# Editing a minibinder against an HTH deoR-type domain-containing protein

The target is an HTH deoR-type domain-containing protein from Enterobacterales.

Target sequence: MARMATMKASRCRQRVTGQGERLIRLTMALFYGQTISVRYIIRQFDVSPRTARRDLTHLAFVLESAGPHRWRLAPSLKP

Starting binder sequence: EVIEKAIKFLEKPKKRKLVDDKAYQMGKILIAIYKQWQEEGIEDLFTKENQLLFIREFLEFLYKMSKNEELKKLAKDFFEEIKELLQ

Here is the predicted structure of the unmutated complex.
């Protein structure tokens, strides 16, 4: 009984999103027209601010500014 | 290997109609981005699980965003084919 509640929390966290998966999903969000930010990454993947900033660094070559602290897919796109 | 199948999938359509499809063009860019990460050595992307995730998202993007019915059908058919690899 108590195990079900613990398992539910663990299972939500057990969909642990590795770096590769986060990068793929963030790229798809950008391709669907979304903007992203550190806050977006933290909320979407339940990661630390440091991890979210690191993800943005790996995406920088496809990003352009969409306002303060926000980014969208760069129109020209080719690094 | 999975990426090479995606490349061949994009080359399958022999019709010029796909050249004008924006989703098709963006799909080619998406593959180029994935290859760039491989060259940068982002090792997590090389797992079987993440390669299959990439192909799944790539095909779903084509299916959802293409205005070409032939491309949508090919994407759907290829997606069903790879579903068995996910077990």
């Amino acid at each position: 009984m108590a195990r079900m509640a613990t398992m539910k929390a663990s299972r939500c966290r057990q969909r642990v999103t590795g770096q590769g998966e986060r990068l793929i999903r963030l790229t798809m969000a950008l391709f669907y027209g979304q903007t992203i930010s550190v806050r977006y990454i933290i909320r979407q993947f339940d990661v630390s601010p440091r991890t979210a900033r690191r993800d943005l660094t790996h995406l920088a070559f496809v990003l352009e500014s969409a306002g303060p602290h926000r980014w969208r897919l760069a129109p020209s796109l080719k690094p | 290997e999975v990426i090479e199948k995606a490349i061949k999938f994009l080359e399958k359509p022999k019709k010029r109609k796909l050249v004008d499809d924006k989703a098709y063009q963006m799909g080619k860019i998406l593959i180029a981005i994935y290859k760039q990460w491989q060259e940068e050595g982002i090792e997590d992307l090389f797992t079987k699980e993440n390669q299959l995730l990439f192909i799944r998202e790539f095909l779903e993007f084509l299916y959802k965003m293409s205005k070409n019915e032939e491309l949508k059908k090919l994407a759907k058919d290829f997606f069903e084919e790879i579903k068995e690899l996910l077990q």

Every structure and every change in binding described here is computed, and none has been measured.

## Lys22 to Glu and Ile29 to Met

The first mutant changes binder Lys22 to Glu and Ile29 to Met, and computed binding goes up. Both sit in helix 2, where position 22 makes no lasting target contact before or after. Ile29 rests against target Phe31 and Leu77; the longer, more flexible methionine also reaches Leu73 and Ser76. That wider coverage may explain the gain, though the edits are not tested separately. This mutant becomes the current lead.

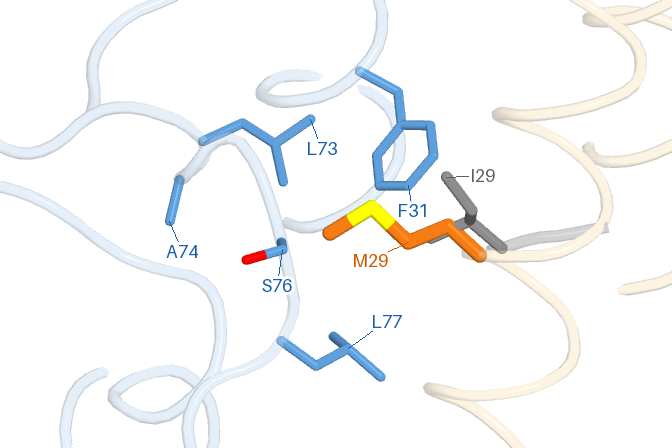
Ile29 to Met, with the old side chain in gray, the new one in orange, and target residues including Phe31, Leu73, Ser76 and Leu77 in blue. Each close-up shows one of several predicted models, with close polar atoms joined by dashes; the text follows the consensus of the predictions, so the two can differ.

## Glu11 to Asp and Met26 to Tyr

With binder Glu11 changed to Asp and Met26 to Tyr, computed binding goes down sharply. Position 11, in helix 1, does not engage the target. In helix 2, Tyr26 keeps methionine's contact with target Phe31 and adds Leu73, but binder Met29 loses target Ser76 and binder Leu30 loses target Met28. In this setting, the rigid ring may unsettle its neighbors. Neither edit is kept.

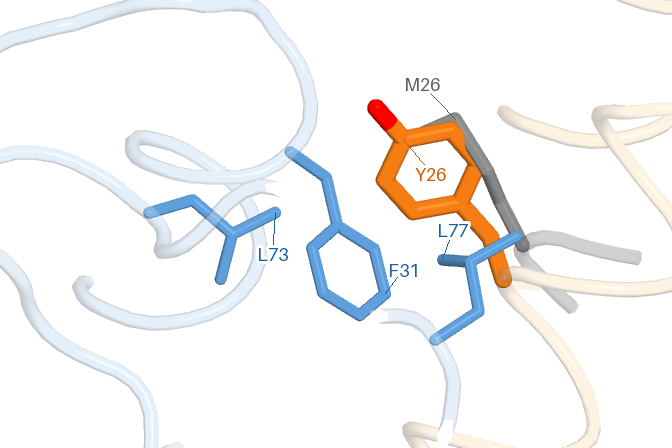
Met26 to Tyr beside target Phe31, Leu73 and Leu77.

## Met26 to Tyr, Met29 to Gln and Glu70 to Asp

Changing binder Met26 to Tyr, Met29 to Gln and Glu70 to Asp sends computed binding far down. Tyr26 meets target Phe31, as methionine does. The polar Gln29 retains target Phe31 and Leu77 but gives up Leu73 and Ser76, while position 70, in helix 4, stays out of the interface. The reduced coverage may contribute here, and the current lead stands.

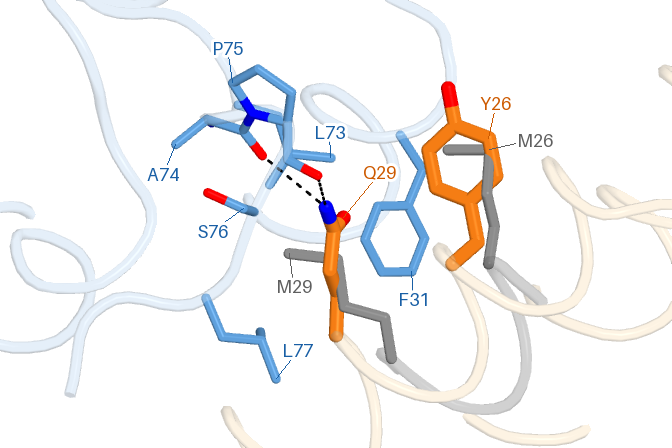
Met29 to Gln and Met26 to Tyr near target Phe31, Leu73, Ser76 and Leu77.

## Asp44 to Glu and Met65 to Lys

When binder Asp44 changes to Glu and Met65 to Lys, computed binding goes down. In the loop between helices 2 and 3, Glu44 preserves the hydrogen bonds to the backbone of target Gln19 and Gly20, but its packing shifts from Gly20 to Gly18 and Gln19. In helix 3, Lys65 still meets target Tyr32, now bringing a charge. Either the longer acid or the added charge could be responsible, and both are dropped.

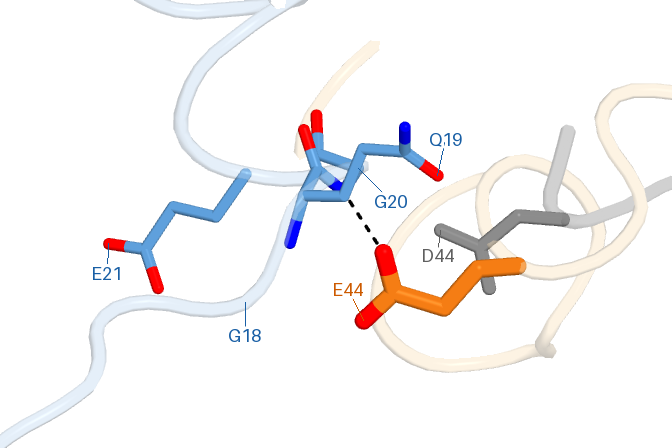
Asp44 to Glu beside target Gly18, Gln19, Gly20 and Glu21.

## Ile42 to Thr and Glu57 to Pro

This mutant takes binder Ile42 to Thr and Glu57 to Pro, and computed binding falls steeply. In the current lead, loop residue Ile42 nestles against target Gln19, Leu23 and His58, while binder Glu57 lies against target Met28. The mutant has no reliably predicted placement, so its contacts are unknown. Threonine offers less nonpolar surface, and proline may distort helix 3. Neither is retained.

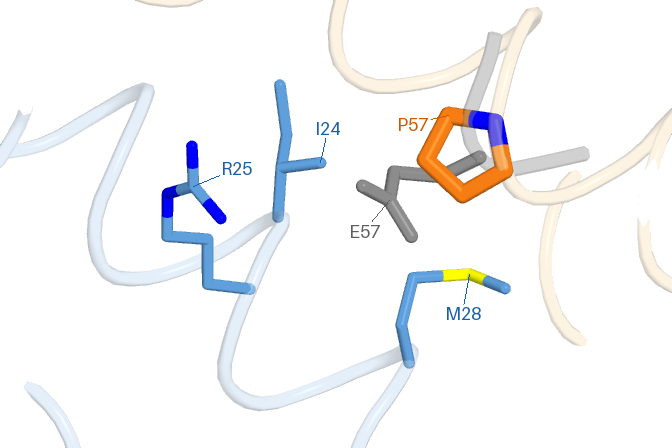
Glu57 to Pro near target Ile24, Arg25 and Met28.

## Glu11 to Asp and Leu30 to Ala

Pairing the binder edits Glu11 to Asp and Leu30 to Ala brings computed binding down a long way. Leu30, in helix 2, spans target Met28 and Phe31, whereas alanine reaches only Phe31. Binder Asn50 gains target Ile24, and binder Leu53 loses target Glu21. Lost hydrophobic packing is a plausible cause, although Asp11 cannot be cleared simply because it lacks target contacts. The current lead is unchanged.

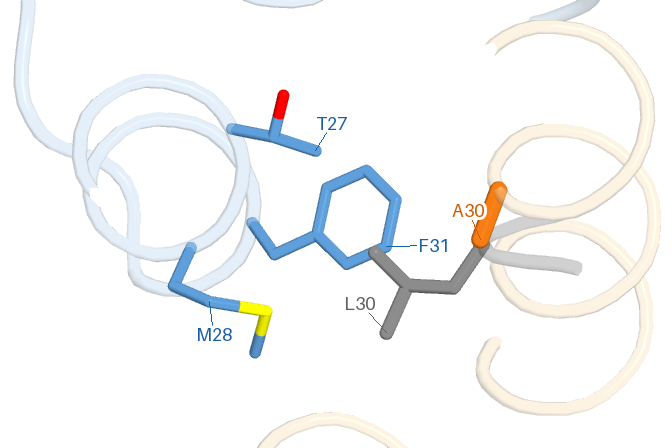
Leu30 to Ala facing target Thr27, Met28 and Phe31.

## Met26 to Tyr, Ile33 to Val and Lys64 to Val

Here binder Met26 changes to Tyr, Ile33 to Val and Lys64 to Val, and computed binding goes down markedly. Tyr26 adds target Leu73. The shorter Val33, in helix 2, holds target Phe61 and Val62 but releases Phe31 and Leu77. Val64, in helix 3, loses lysine's faint contact with target Tyr32. The loss cannot be assigned to one edit, and all are set aside.

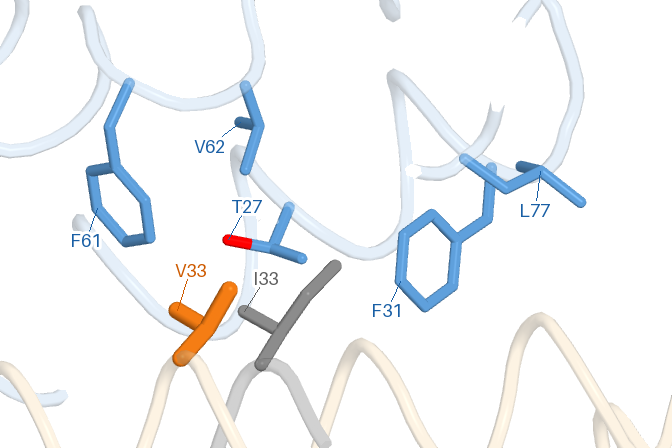
Ile33 to Val among target Thr27, Phe31, Phe61, Val62 and Leu77.

## Leu30 to Met, Asp44 to Tyr and Met65 to Phe

The binder edits Leu30 to Met, Asp44 to Tyr and Met65 to Phe together lower computed binding. Met30 loses target Met28, Phe65 keeps target Tyr32, and Tyr44 forfeits the hydrogen bonds to the target backbone. New contacts form at binder positions 26, 45 and 46, but Ile42 slips off target Gln19 and Leu23, and binder Trp37 off target Leu59. The loop may rearrange without its acidic anchor. The mutant is discarded.

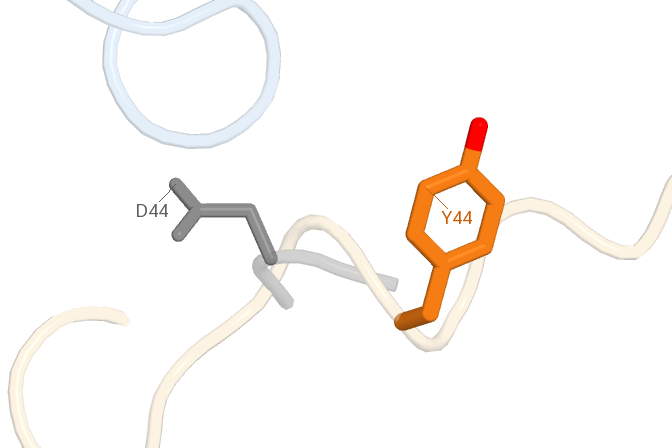
Asp44 to Tyr, with the old binder laid onto the new pose and no target residue near enough to draw.

## Leu30 to Ala and Asp44 to Glu

With binder Leu30 changed to Ala and Asp44 to Glu, computed binding goes down. Ala30 again falls short of target Met28, and Glu44 keeps its hydrogen bonds while shifting toward target Gly18 and Gln19. Binder Met29 loses target Phe31, while binder Asn50 gains target Ile24. The result fits a need for leucine's bulk at position 30 without isolating it. The current lead stays.

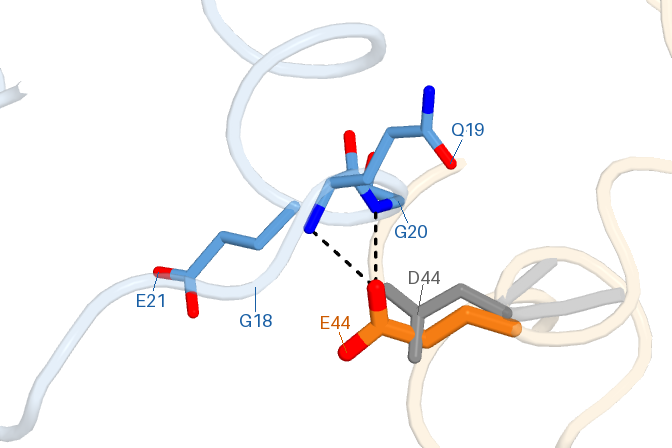
Asp44 to Glu alongside the target stretch from Gly18 to Glu21.

## Ile42 to Arg and Asn50 to Tyr

Changing binder Ile42 to Arg and Asn50 to Tyr drives computed binding far down. No dependable bound arrangement emerges. Arginine puts a long, charged side chain where isoleucine meets target Leu23, and tyrosine adds bulk in helix 3 where asparagine only grazes target Gly20, Glu21 and Ile24. Either might obstruct the fit, and neither goes forward.

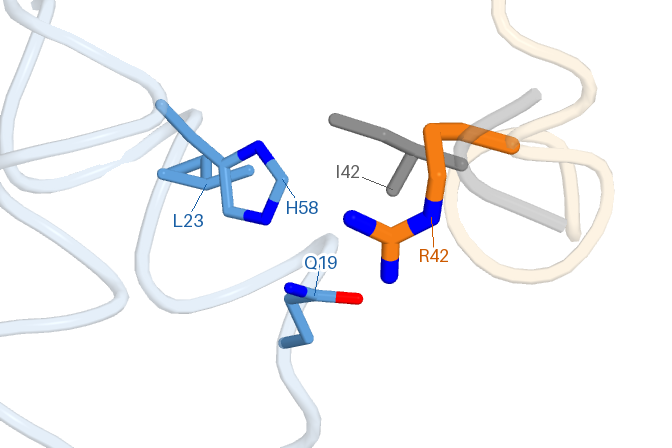
Ile42 to Arg, laid onto the earlier design's pose, with target Gln19, Leu23 and His58.

## Leu45 to Phe and Phe54 to Leu

This mutant changes binder Leu45 to Phe and Phe54 to Leu, and computed binding declines. Both positions, in the loop and helix 3 respectively, still touch target Ile24, but Phe45 loses target Gly20. Binder Asn50 and Phe58 gain contacts, while binder Leu30 and Ile33 lose target Met28 and Phe31, respectively. Relocating the ring may disturb how helix 2 sits. The swap is not kept.

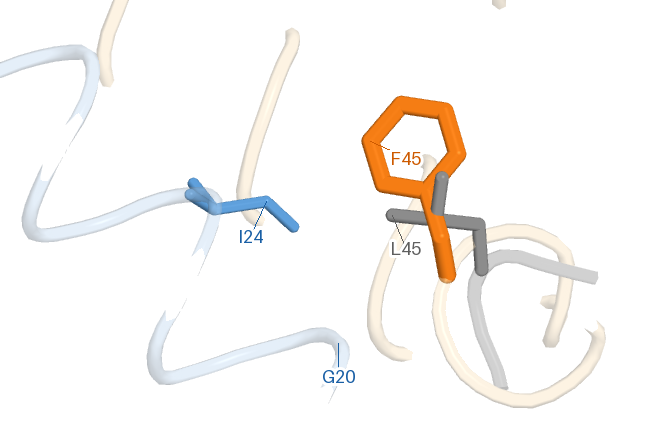
Leu45 to Phe beside target Gly20 and Ile24.

## Met26 to Tyr, Met29 to Gln and Trp37 to Leu

When binder Met26 changes to Tyr, Met29 to Gln and Trp37 to Leu, computed binding goes up. Tyr26 and Gln29 both meet target Phe31. Trp37, in helix 2, contacts target Leu23, Leu59 and Phe61 and hydrogen-bonds to the His58 backbone; leucine simply rests against His58 and Phe61. Binder Asp44 also loses its bond to target Gln19. In exchange, binder Ile33 gains target Thr27, and binder Tyr34 and Asn50 gain target Ile24.

The earlier mutant with Tyr26 and Gln29 differs only in having Trp37 and Asp70. Since position 70 is outside the interface, this suggests, without proving, that the smaller Leu37 lets helix 2 settle more favorably. All three edits enter the current lead.

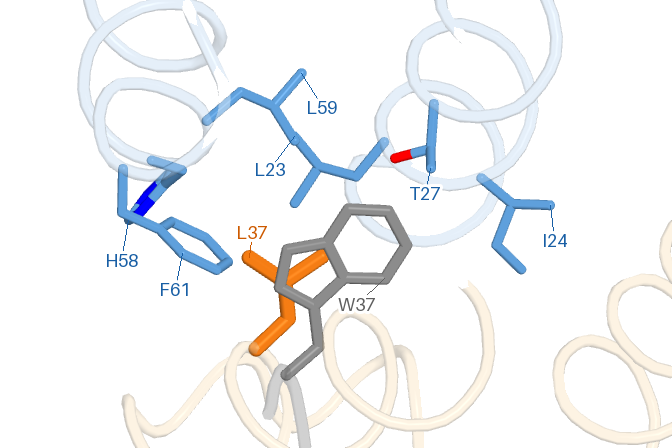
Trp37 to Leu with target residues including Leu23, His58, Leu59 and Phe61.

## Leu37 to Val, Glu57 to Leu and Glu60 to Trp

Taking binder Leu37 to Val, Glu57 to Leu and Glu60 to Trp brings computed binding down sharply. The mutant cannot be placed on the target with confidence. Leu57 cannot form the salt bridge that Glu57 makes with target Arg25 in the current lead. Valine also shortens position 37, and tryptophan enlarges a position that only skims target Tyr32. Any of these could matter, and none is adopted.

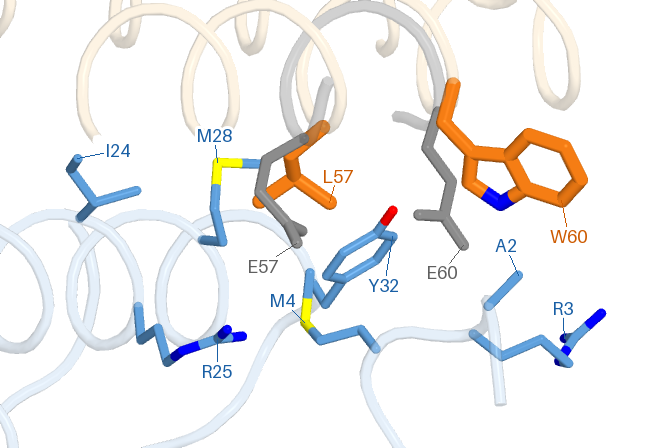
Glu57 to Leu and Glu60 to Trp, laid onto the earlier design's pose, near target Ile24, Arg25, Met28 and Tyr32.

## Ile33 to Val and Arg56 to Lys

With binder Ile33 changed to Val and Arg56 to Lys, computed binding rises. Val33 keeps target Thr27, Phe31, Phe61 and Val62 and adds Leu77, while position 56, in helix 3, has no persistent contact. Binder Asp44 regains its bond to target Gln19, although binder Phe54 and Met65 draw away from target Ile24 and Tyr32. Given its earlier showing, valine's fit may depend on neighbors such as Leu37. Both edits join the current lead.

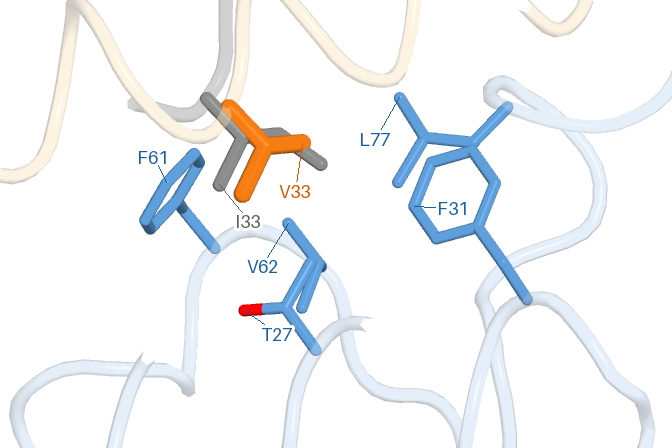
Ile33 to Val surrounded by target Thr27, Phe31, Phe61, Val62 and Leu77.

## Tyr34 to Phe and Asn50 to Val

Changing binder Tyr34 to Phe and Asn50 to Val leaves computed binding about level. Both positions still meet target Ile24, and Val50 keeps target Gly20. Binder Phe54 recovers target Ile24 as Asp44 loses its bond to target Gln19. The hydroxyl and amide appear dispensable, but the current lead remains as it is.

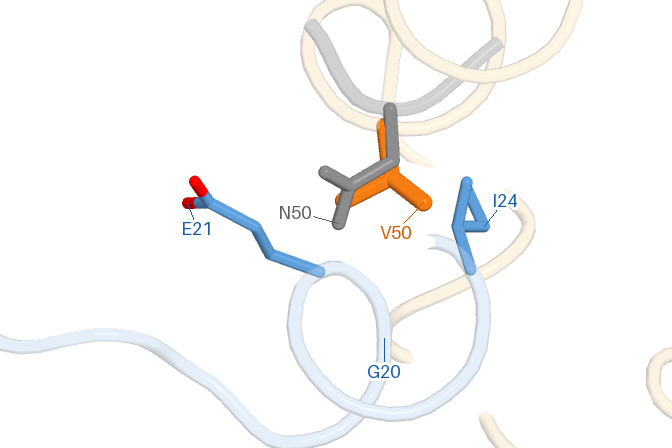
Asn50 to Val next to target Gly20, Glu21 and Ile24.

## Glu40 to Asp and Lys64 to Glu

After binder Glu40 changes to Asp and Lys64 to Glu, computed binding is essentially unchanged. Either acid at position 40, in helix 2, merely brushes target His58 and Phe61. Position 64 lies against target Tyr32 with either charge, suggesting that this contact relies on the side chain's carbon stem. Neither edit is carried forward.

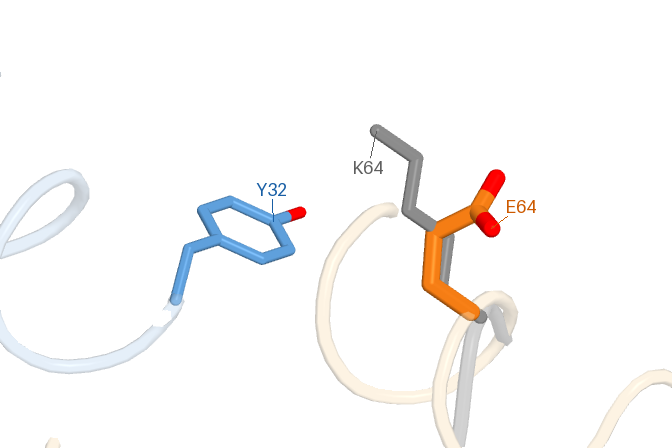
Lys64 to Glu beside target Tyr32.

## Ile42 to Val, Phe54 to Leu and Glu57 to Ile

This mutant changes binder Ile42 to Val, Phe54 to Leu and Glu57 to Ile, and computed binding goes down steeply. Its bound position is too uncertain to interpret. Phe54 has only a glancing contact with target Ile24 in the current lead, so trimming Ile42 and removing the salt bridge to target Arg25 are the likelier causes. The edits are dropped.

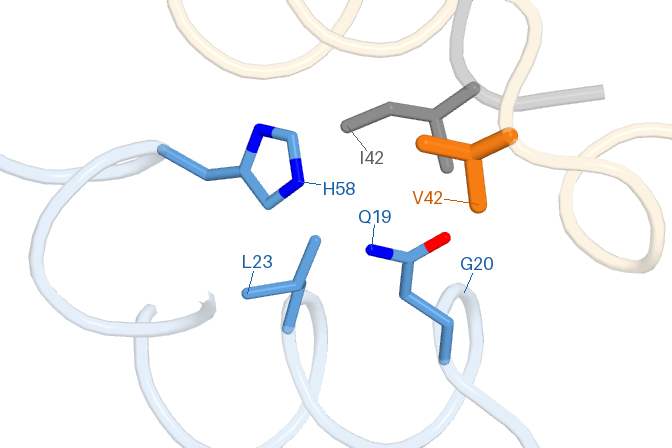
Ile42 to Val near target Gln19, Gly20, Leu23 and His58.

## What the target wants from a binder

The best design overall carries Lys22 to Glu, Met26 to Tyr, Ile29 to Gln, Ile33 to Val, Trp37 to Leu and Arg56 to Lys. Its computed binding is far above that of the start, and its interface is confidently predicted.

Final binder sequence: EVIEKAIKFLEKPKKRKLVDDEAYQYGKQLIAVYKQLQEEGIEDLFTKENQLLFIKEFLEFLYKMSKNEELKKLAKDFFEEIKELLQ

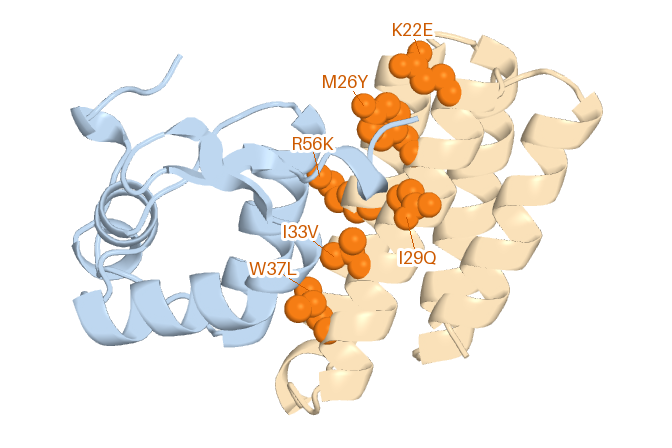
The final complex, with the target in pale blue, the binder in pale orange and side chains that differ from the start as orange spheres.

The predictions favor a largely hydrophobic face on binder helix 2, with moderately sized side chains at its center. Leu30 covers target Met28 and Phe31, Val33 fits among target Thr27, Phe31, Phe61, Val62 and Leu77, and Leu37 meets target His58, Leu59 and Phe61. Binder Tyr26 and Gln29 extend the contact from target Phe31 to the stretch from Leu77 to Pro79. These choices are best treated as a set, since Tyr26, Gln29 and Val33 appear in improved mutants only alongside Leu37.

In the binder loop, the predictions favor nonpolar Ile42 against target Leu23, Leu45 against target Ile24, and the short acid Asp44 bonding to the backbone of target Gln19 and Gly20. On binder helix 3, Glu57 pairs with target Arg25, and the binder's own Phe61, never edited, covers target Met28, Phe31 and Tyr32. Binder positions 34, 40, 50 and 64 tolerate some change.

The predictions argue against shrinking Leu30, enlarging Asp44 or Leu45, and above all replacing Ile42 or Glu57. Although those edits always come with others, every mutant altered at position 42 or 57 loses a reliable predicted fit to the target.